# Side-chain variants of a minibinder against a nucleotidyltransferase family protein

The starting design was a 67-residue minibinder that laid its first and third helices against a nucleotidyltransferase family protein. All structures and binding outcomes described here were computed, and none was measured in an experiment.

Target sequence: MMNPQEILPLVKRLEANHIAYSLGGSAMLCFLGLVDSVNDWDLMVDCSKFKFIEAIAGYEWIEKESGDKTFASKYRMEIGPLNVDVIGGFAFDVDGRRLELPISPIRNVKWHGMHVSSPEVWYVAYQMMGRHEKADLILDYLQTSNEYVNQDLIKSLLANDILTYGIRKGLNTLLET

Starting design: NPPATEKEWKKLLREFAEELKREGLDLKFVEVAREWMEKNAGKLTARQFYQGLVKLLRKVREIAAAQ

Predicted complex (target, then binder):
Amino acid sequence: MMNPQEILPLVKRLEANHIAYSLGGSAMLCFLGLVDSVNDWDLMVDCSKFKFIEAIAGYEWIEKESGDKTFASKYRMEIGPLNVDVIGGFAFDVDGRRLELPISPIRNVKWHGMHVSSPEVWYVAYQMMGRHEKADLILDYLQTSNEYVNQDLIKSLLANDILTYGIRKGLNTLLET
Amino acid sequence: NPPATEKEWKKLLREFAEELKREGLDLKFVEVAREWMEKNAGKLTARQFYQGLVKLLRKVREIAAAQ
Repeated sequence: MMNPQEILPLVKRLEANHIAYSLGGSAMLCFLGLVDSVNDWDLMVDCSKFKFIEAIAGYEWIEKESGDKTFASKYRMEIGPLNVDVIGGFAFDVDGRRLELPISPIRNVKWHGMHVSSPEVWYVAYQMMGRHEKADLILDYLQTSNEYVNQDLIKSLLANDILTYGIRKGLNTLLET
Repeated sequence: NPPATEKEWKKLLREFAEELKREGLDLKFVEVAREWMEKNAGKLTARQFYQGLVKLLRKVREIAAAQ
């Protein structure tokens, strides 16, 4: 299990440089109690590659290919010593159109002093990745507990006319009537 | 880490040009960056090129702010 204290200095540096971020993937799932451990860090950022590289001066990193056929993010990096995968401009390609996802931290939450991504965003992301088991864990959680359901975020995601029917159907189950 | 390939540092130069444009900074500094990168081709890693371009970007911002 990854120790959150190991990445906190990196996160504090992003905050000092006014870089919006959130921890997604297994960190978000772990915060919700849906998995027992964090295997690596998915660090979502909303800044240009140069602004990010400037902020992480002194860290060892490599750039990764965007690579997956459906992945359309602006850049990816790995900060290897920390097991951090960085995703800038998180997005998916849907038949030549770009589905950009917001980093949207859960409101009023600091998990180990750090922002955690909204589960609605990661529901969409896991569905787009074909990771349906993780997507189903998130949807079931949000359907049975409304503590972190963000109605405005759901409506914003649904405004994307390129969402698949299955994703749209799942998100609609979370809307207040 | 091996020195950056020509393909890699030319990509970095294009990204630097895009960053100058995004920040509304003077694009003449693309040629400054190109000359420096050509002089150091085969000698620096991609990370070292990024570090140098970040230093140049900071200087360009200072010049723009002094107007």

The site consisted of a target helix bearing Lys49, Phe50, Lys51, Ile53 and Glu54, together with the loop residues Ser48, Glu60, Trp61 and Glu63. From the binder's first helix, Phe16 and Glu19 lay against target Phe50, and Glu19 also hydrogen-bonded to target Ser48. Binder Lys11 and Glu15 formed salt bridges with target Glu63 and Lys49, respectively, although each also sat near a like charge. The third helix ran across the site, from binder Arg47 beside target Trp61 to binder Arg58 and Arg61 beside target Glu54.

Each design was compared with the template, meaning the best design up to that point, which at first was the starting design.

## L57F

Binder Leu57, in the third helix, only grazed target Phe50 before it was mutated to phenylalanine. The design was predicted to bind far worse, and leucine stayed. The model could not place this variant reliably on the target. One plausible reason is that a rigid ring needed more room than the leucine's position offered.

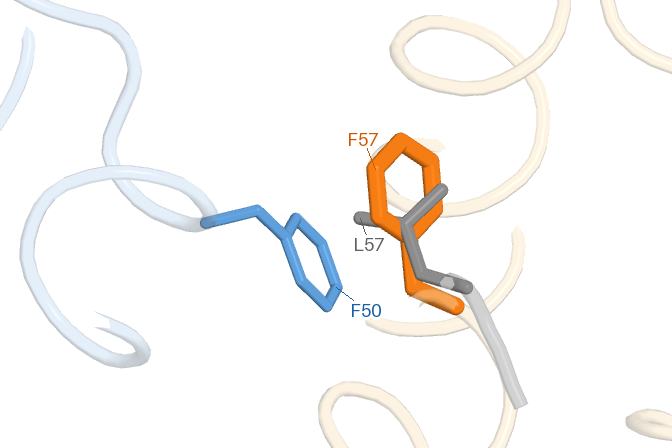
L57F is shown beside target Phe50, with the old side chain in gray, the new one in orange and the target residue in blue. Only one of the repeated predictions is pictured each time, with dashes for its possible hydrogen bonds; the text follows the consensus of the predictions, so the two can differ.

## L53H

One turn earlier, binder Leu53 rested against the ring of target Phe50 and was changed to histidine. By the model, this design was much less likely to bind, so it was set aside. No dependable binding arrangement emerged. Histidine's ring nitrogens need hydrogen-bond partners, and burying them against a phenylalanine probably cost more than it returned.

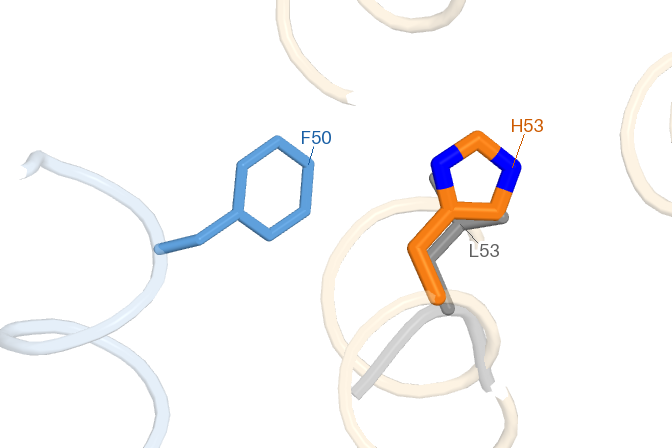
The L53H mutation is shown with target Phe50.

## Y50D

Aspartate replaced binder Tyr50, a third-helix residue that nestled among target Lys49, Phe50, Ile53 and Trp61 and hydrogen-bonded to that lysine. Predicted binding became far worse, and the template kept its tyrosine. The variant's position on the target was uncertain. Although aspartate could in principle pair with the lysine, it was probably too short and polar to cover the hydrophobic surface beneath the ring.

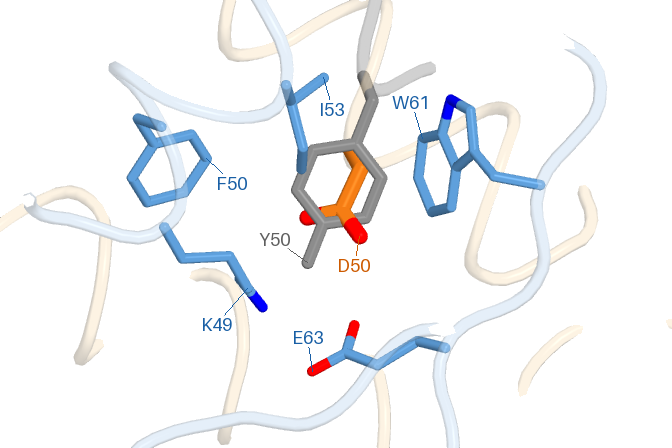
Y50D is shown among target Lys49, Phe50, Ile53, Trp61 and Glu63.

## R61A

Toward the end of the third helix, binder Arg61 formed a salt bridge with target Glu54. Cutting it back to alanine made the design far less likely to bind, by the model, and the mutation was dropped. There was no trustworthy complex to inspect, but alanine has neither the reach nor the charge to sustain that bridge.

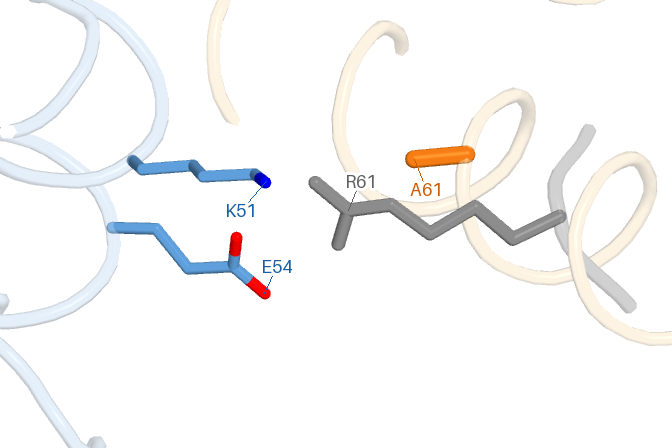
The R61A variant is laid onto the template's pose, with target Lys51 and Glu54 drawn.

## R22T

Binder Arg22, in the first helix, leaned on target Ser48 and was exchanged for threonine. Predicted binding was essentially unchanged, and the template stayed as it was. The shorter side chain made no consistent contact with the target, which suggests that touching the serine from here contributed little.

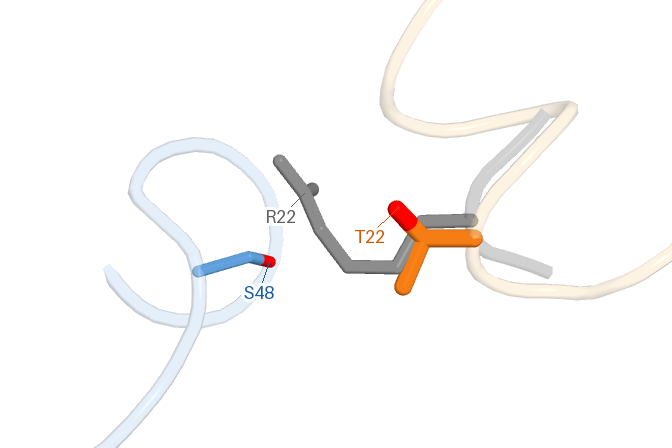
R22T is shown with target Ser48.

## E23P

Proline was substituted for binder Glu23, a first-helix residue in slight contact with target Lys51. The model predicted much worse binding, so glutamate remained. It found no convincing way to seat the variant. Proline lacks the backbone amide hydrogen that a helix uses for hydrogen bonding, so a distorted helix seems a likelier cause than the loss of a marginal contact.

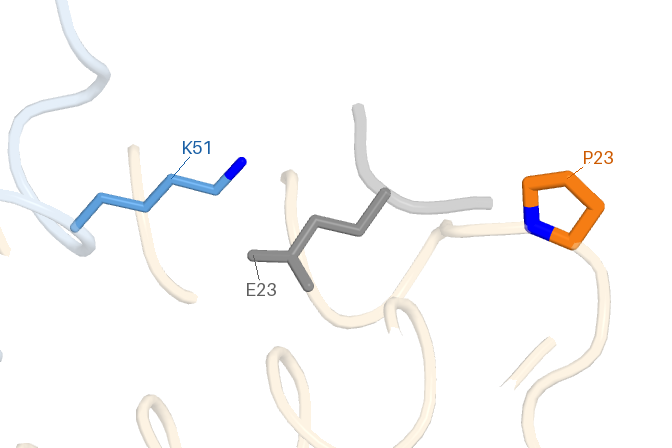
The E23P variant is superimposed on the template's pose near target Lys51.

## R47K

Early in the third helix, binder Arg47 lay along target Glu60 and Trp61. With lysine in its place, the design was about as likely to bind as the template, by the model, and was not adopted. The lysine still lay against target Trp61 and hydrogen-bonded to its backbone. Contact with target Glu60 disappeared, as did that between binder Arg22 and target Ser48, so small gains and losses may have cancelled.

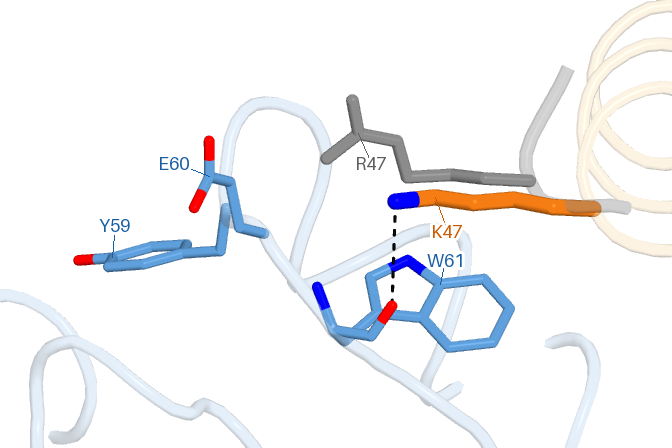
R47K is shown alongside target Tyr59, Glu60 and Trp61.

## R61I

Binder Arg61, the salt-bridge partner of target Glu54, was next mutated to isoleucine. This design was predicted to bind far worse and was discarded. As with alanine, its placement was unresolved. Neither a small nor a larger nonpolar side chain stood in for arginine, which points to a need for its charge and reach.

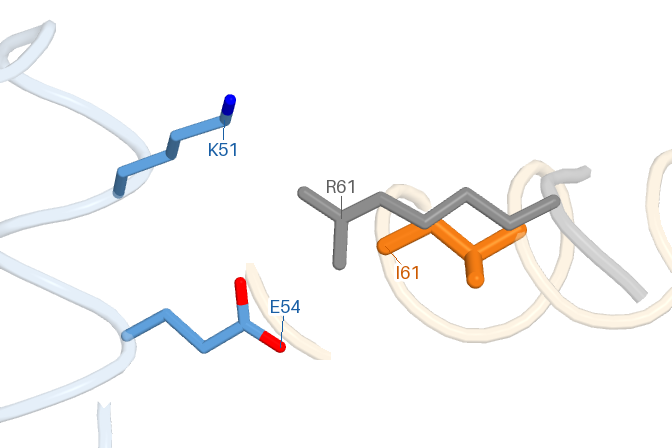
The R61I variant is overlaid on the template's pose beside target Lys51 and Glu54.

## R22K

Lysine took the place of binder Arg22, preserving the positive charge on the residue that touched target Ser48. By the model, the design was less likely to bind, and arginine was retained. The lysine only brushed the serine, while binder Val54 gained contact with target Ile53. These contacts do not explain the result, since threonine had given up the serine contact without a predicted penalty.

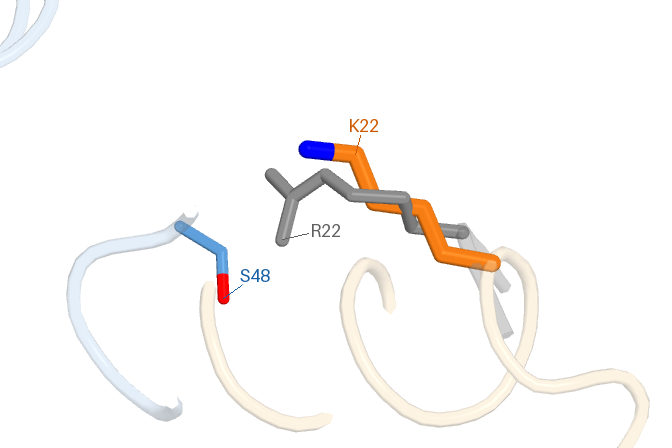
R22K is shown next to target Ser48.

## A46K

Binder Ala46, in the third helix, had no lasting contact with the target and was mutated to lysine. The design was predicted to bind better and became the template. The new Lys46 formed a salt bridge with target Glu63, while binder Lys11 lost its bridge to the same residue. Position 46 may have offered a better approach to the glutamate, given that binder Lys11 sat close to the like charge of target Lys49.

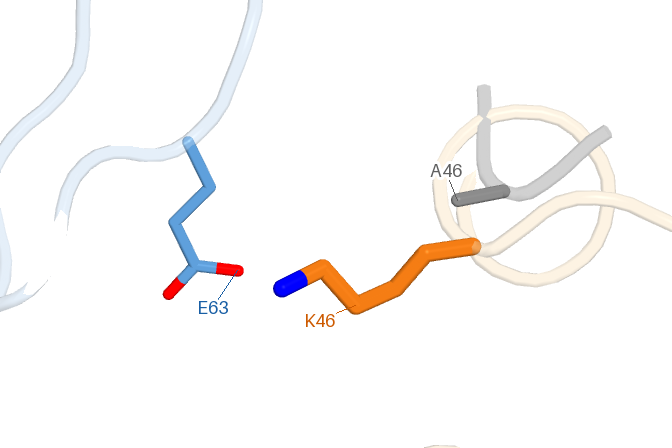
The A46K mutation is shown with target Glu63.

## L12I

On the template carrying A46K, binder Leu12 in the first helix was changed to isoleucine. The leucine had made only glancing contact with target Phe50. The model predicted far better binding, and this design became the template, with both mutations carried forward. Isoleucine touched target Phe50 just as lightly, so direct contacts do not account for the gain. Its different branching may have improved the fit between the binder's own helices.

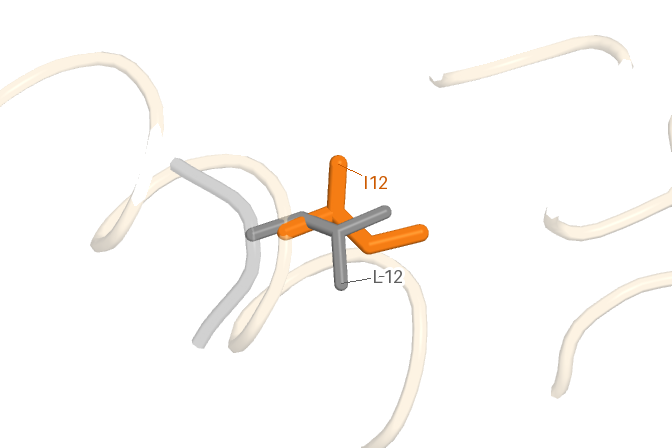
The L12I mutation is shown in close-up, with no target residue near enough to be drawn.

## V54K

Midway along the third helix, binder Val54 sat against target Glu54 and was replaced with lysine. Binding became much less likely, by the model, and the template kept valine. Despite the prospect of a salt bridge, no well-defined complex was predicted. The position probably lay too close to the target surface to accommodate a long, charged side chain.

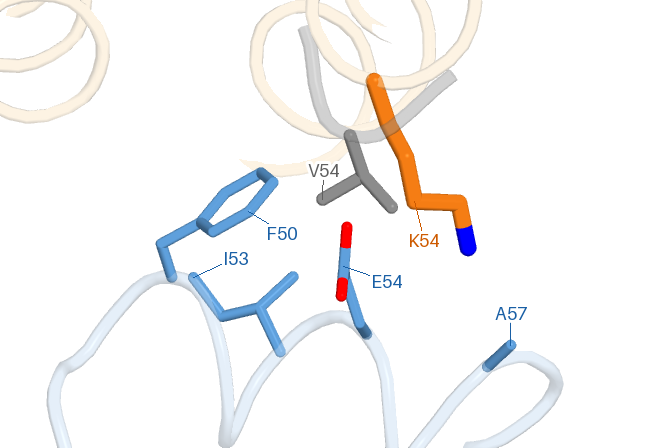
V54K is shown with target Phe50, Ile53, Glu54 and Ala57.

## N1Q

Binder Asn1, in the amino-terminal loop, made no persistent target contact and was lengthened to glutamine. The design was predicted to bind about equally well, leaving the template unchanged. Glutamine just reached target Trp61 and Ile62, but such a light touch from a presumably mobile chain end would be expected to add little.

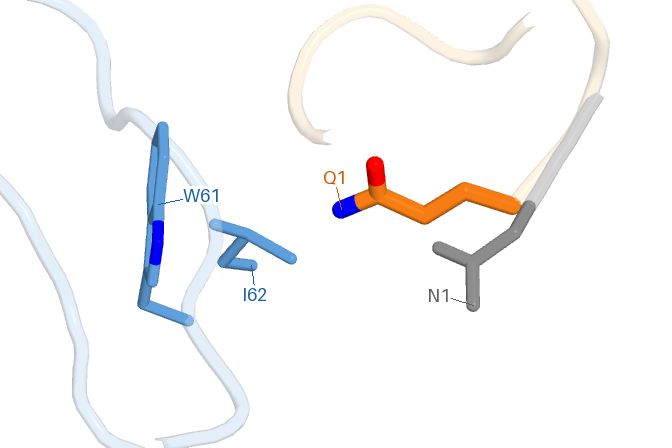
N1Q is shown near target Trp61 and Ile62.

## R58V

In the template, binder Arg58 of the third helix both lay against target Glu54 and formed a salt bridge with it. Mutation to valine made little difference to predicted binding and was not carried forward. Valine scarcely reached the glutamate. This bridge therefore appeared dispensable, perhaps because binder Arg61 was still available to pair with the same residue.

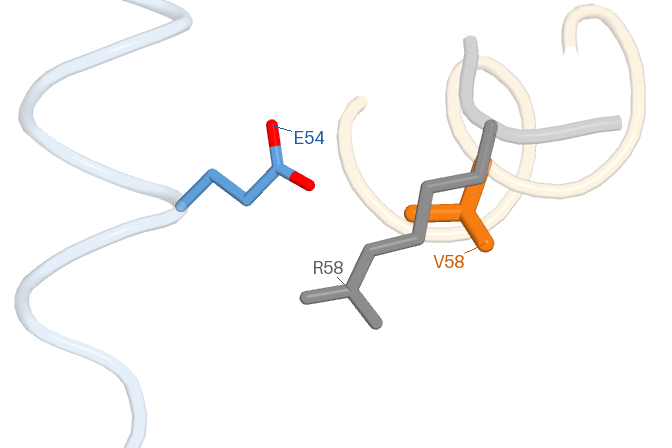
The R58V mutation is shown with target Glu54.

## V54Y

Tyrosine was introduced at binder Val54, where the valine abutted target Glu54. The prediction was for far worse binding, and the mutation was rejected. The model could not settle on a placement for the binder. Lysine and tyrosine differ in chemistry but are both much larger than valine, so crowding is the simplest explanation for the two results.

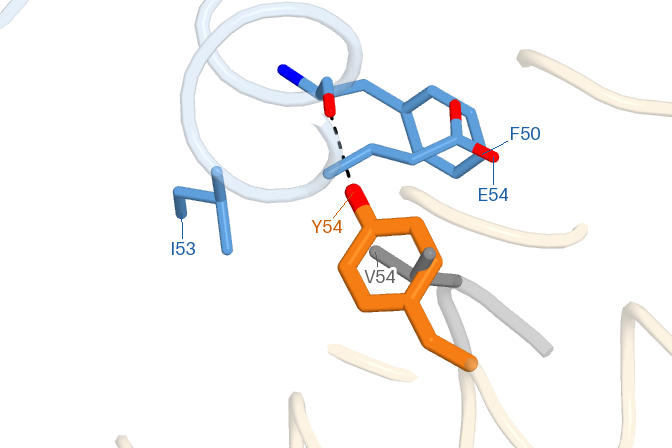
V54Y is shown among target Phe50, Ile53 and Glu54.

## The design carrying L12I and A46K

The best design overall combined L12I with A46K and was predicted to bind far better than the starting design.

Final sequence: NPPATEKEWKKILREFAEELKREGLDLKFVEVAREWMEKNAGKLTKRQFYQGLVKLLRKVREIAAAQ

Its interface was modelled with confidence and preserved the starting contacts around target Phe50 and Glu54. Neither binder Lys46 nor Lys11 held a steady salt bridge to target Glu63 in this complex, so that bridge remained a tentative explanation for the effect of A46K.

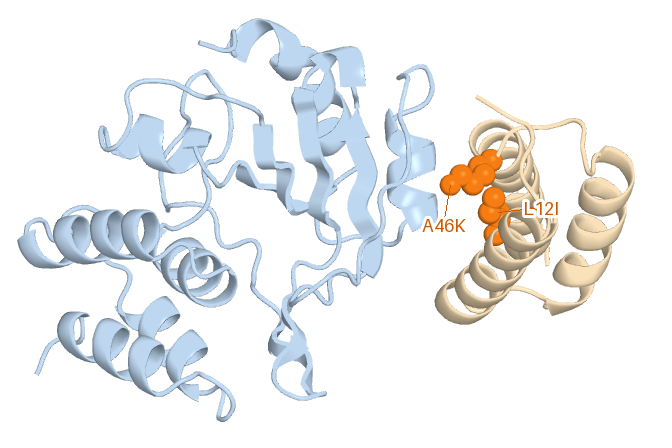
The whole final complex is shown with the target in pale blue, the binder in pale orange and the L12I and A46K side chains as orange spheres.

## What this target wants from a binder

The predictions favored close hydrophobic cover around target Phe50. Binder Tyr50 supplied a large ring that could also hydrogen-bond, Leu53 and Leu57 supplied aliphatic side chains, and neighboring position 54 appeared to need something as compact as valine. Binder Glu15, Phe16 and Glu19 also contacted this patch but were never varied.

Beside target Glu54, the model favored a long, positively charged side chain at binder position 61, whereas Arg58 was replaceable. It also preferred isoleucine at binder position 12 and lysine at 46, although neither made substantial target contact in the final complex. Binder position 47 tolerated lysine, position 1 tolerated glutamine, and position 22 accepted threonine but fared worse with lysine.

The binder changes to avoid, according to the predictions, were a short acidic residue at 50, a polar ring at 53, extra bulk at 54 or 57, a nonpolar replacement at 61, and proline within the first helix at 23.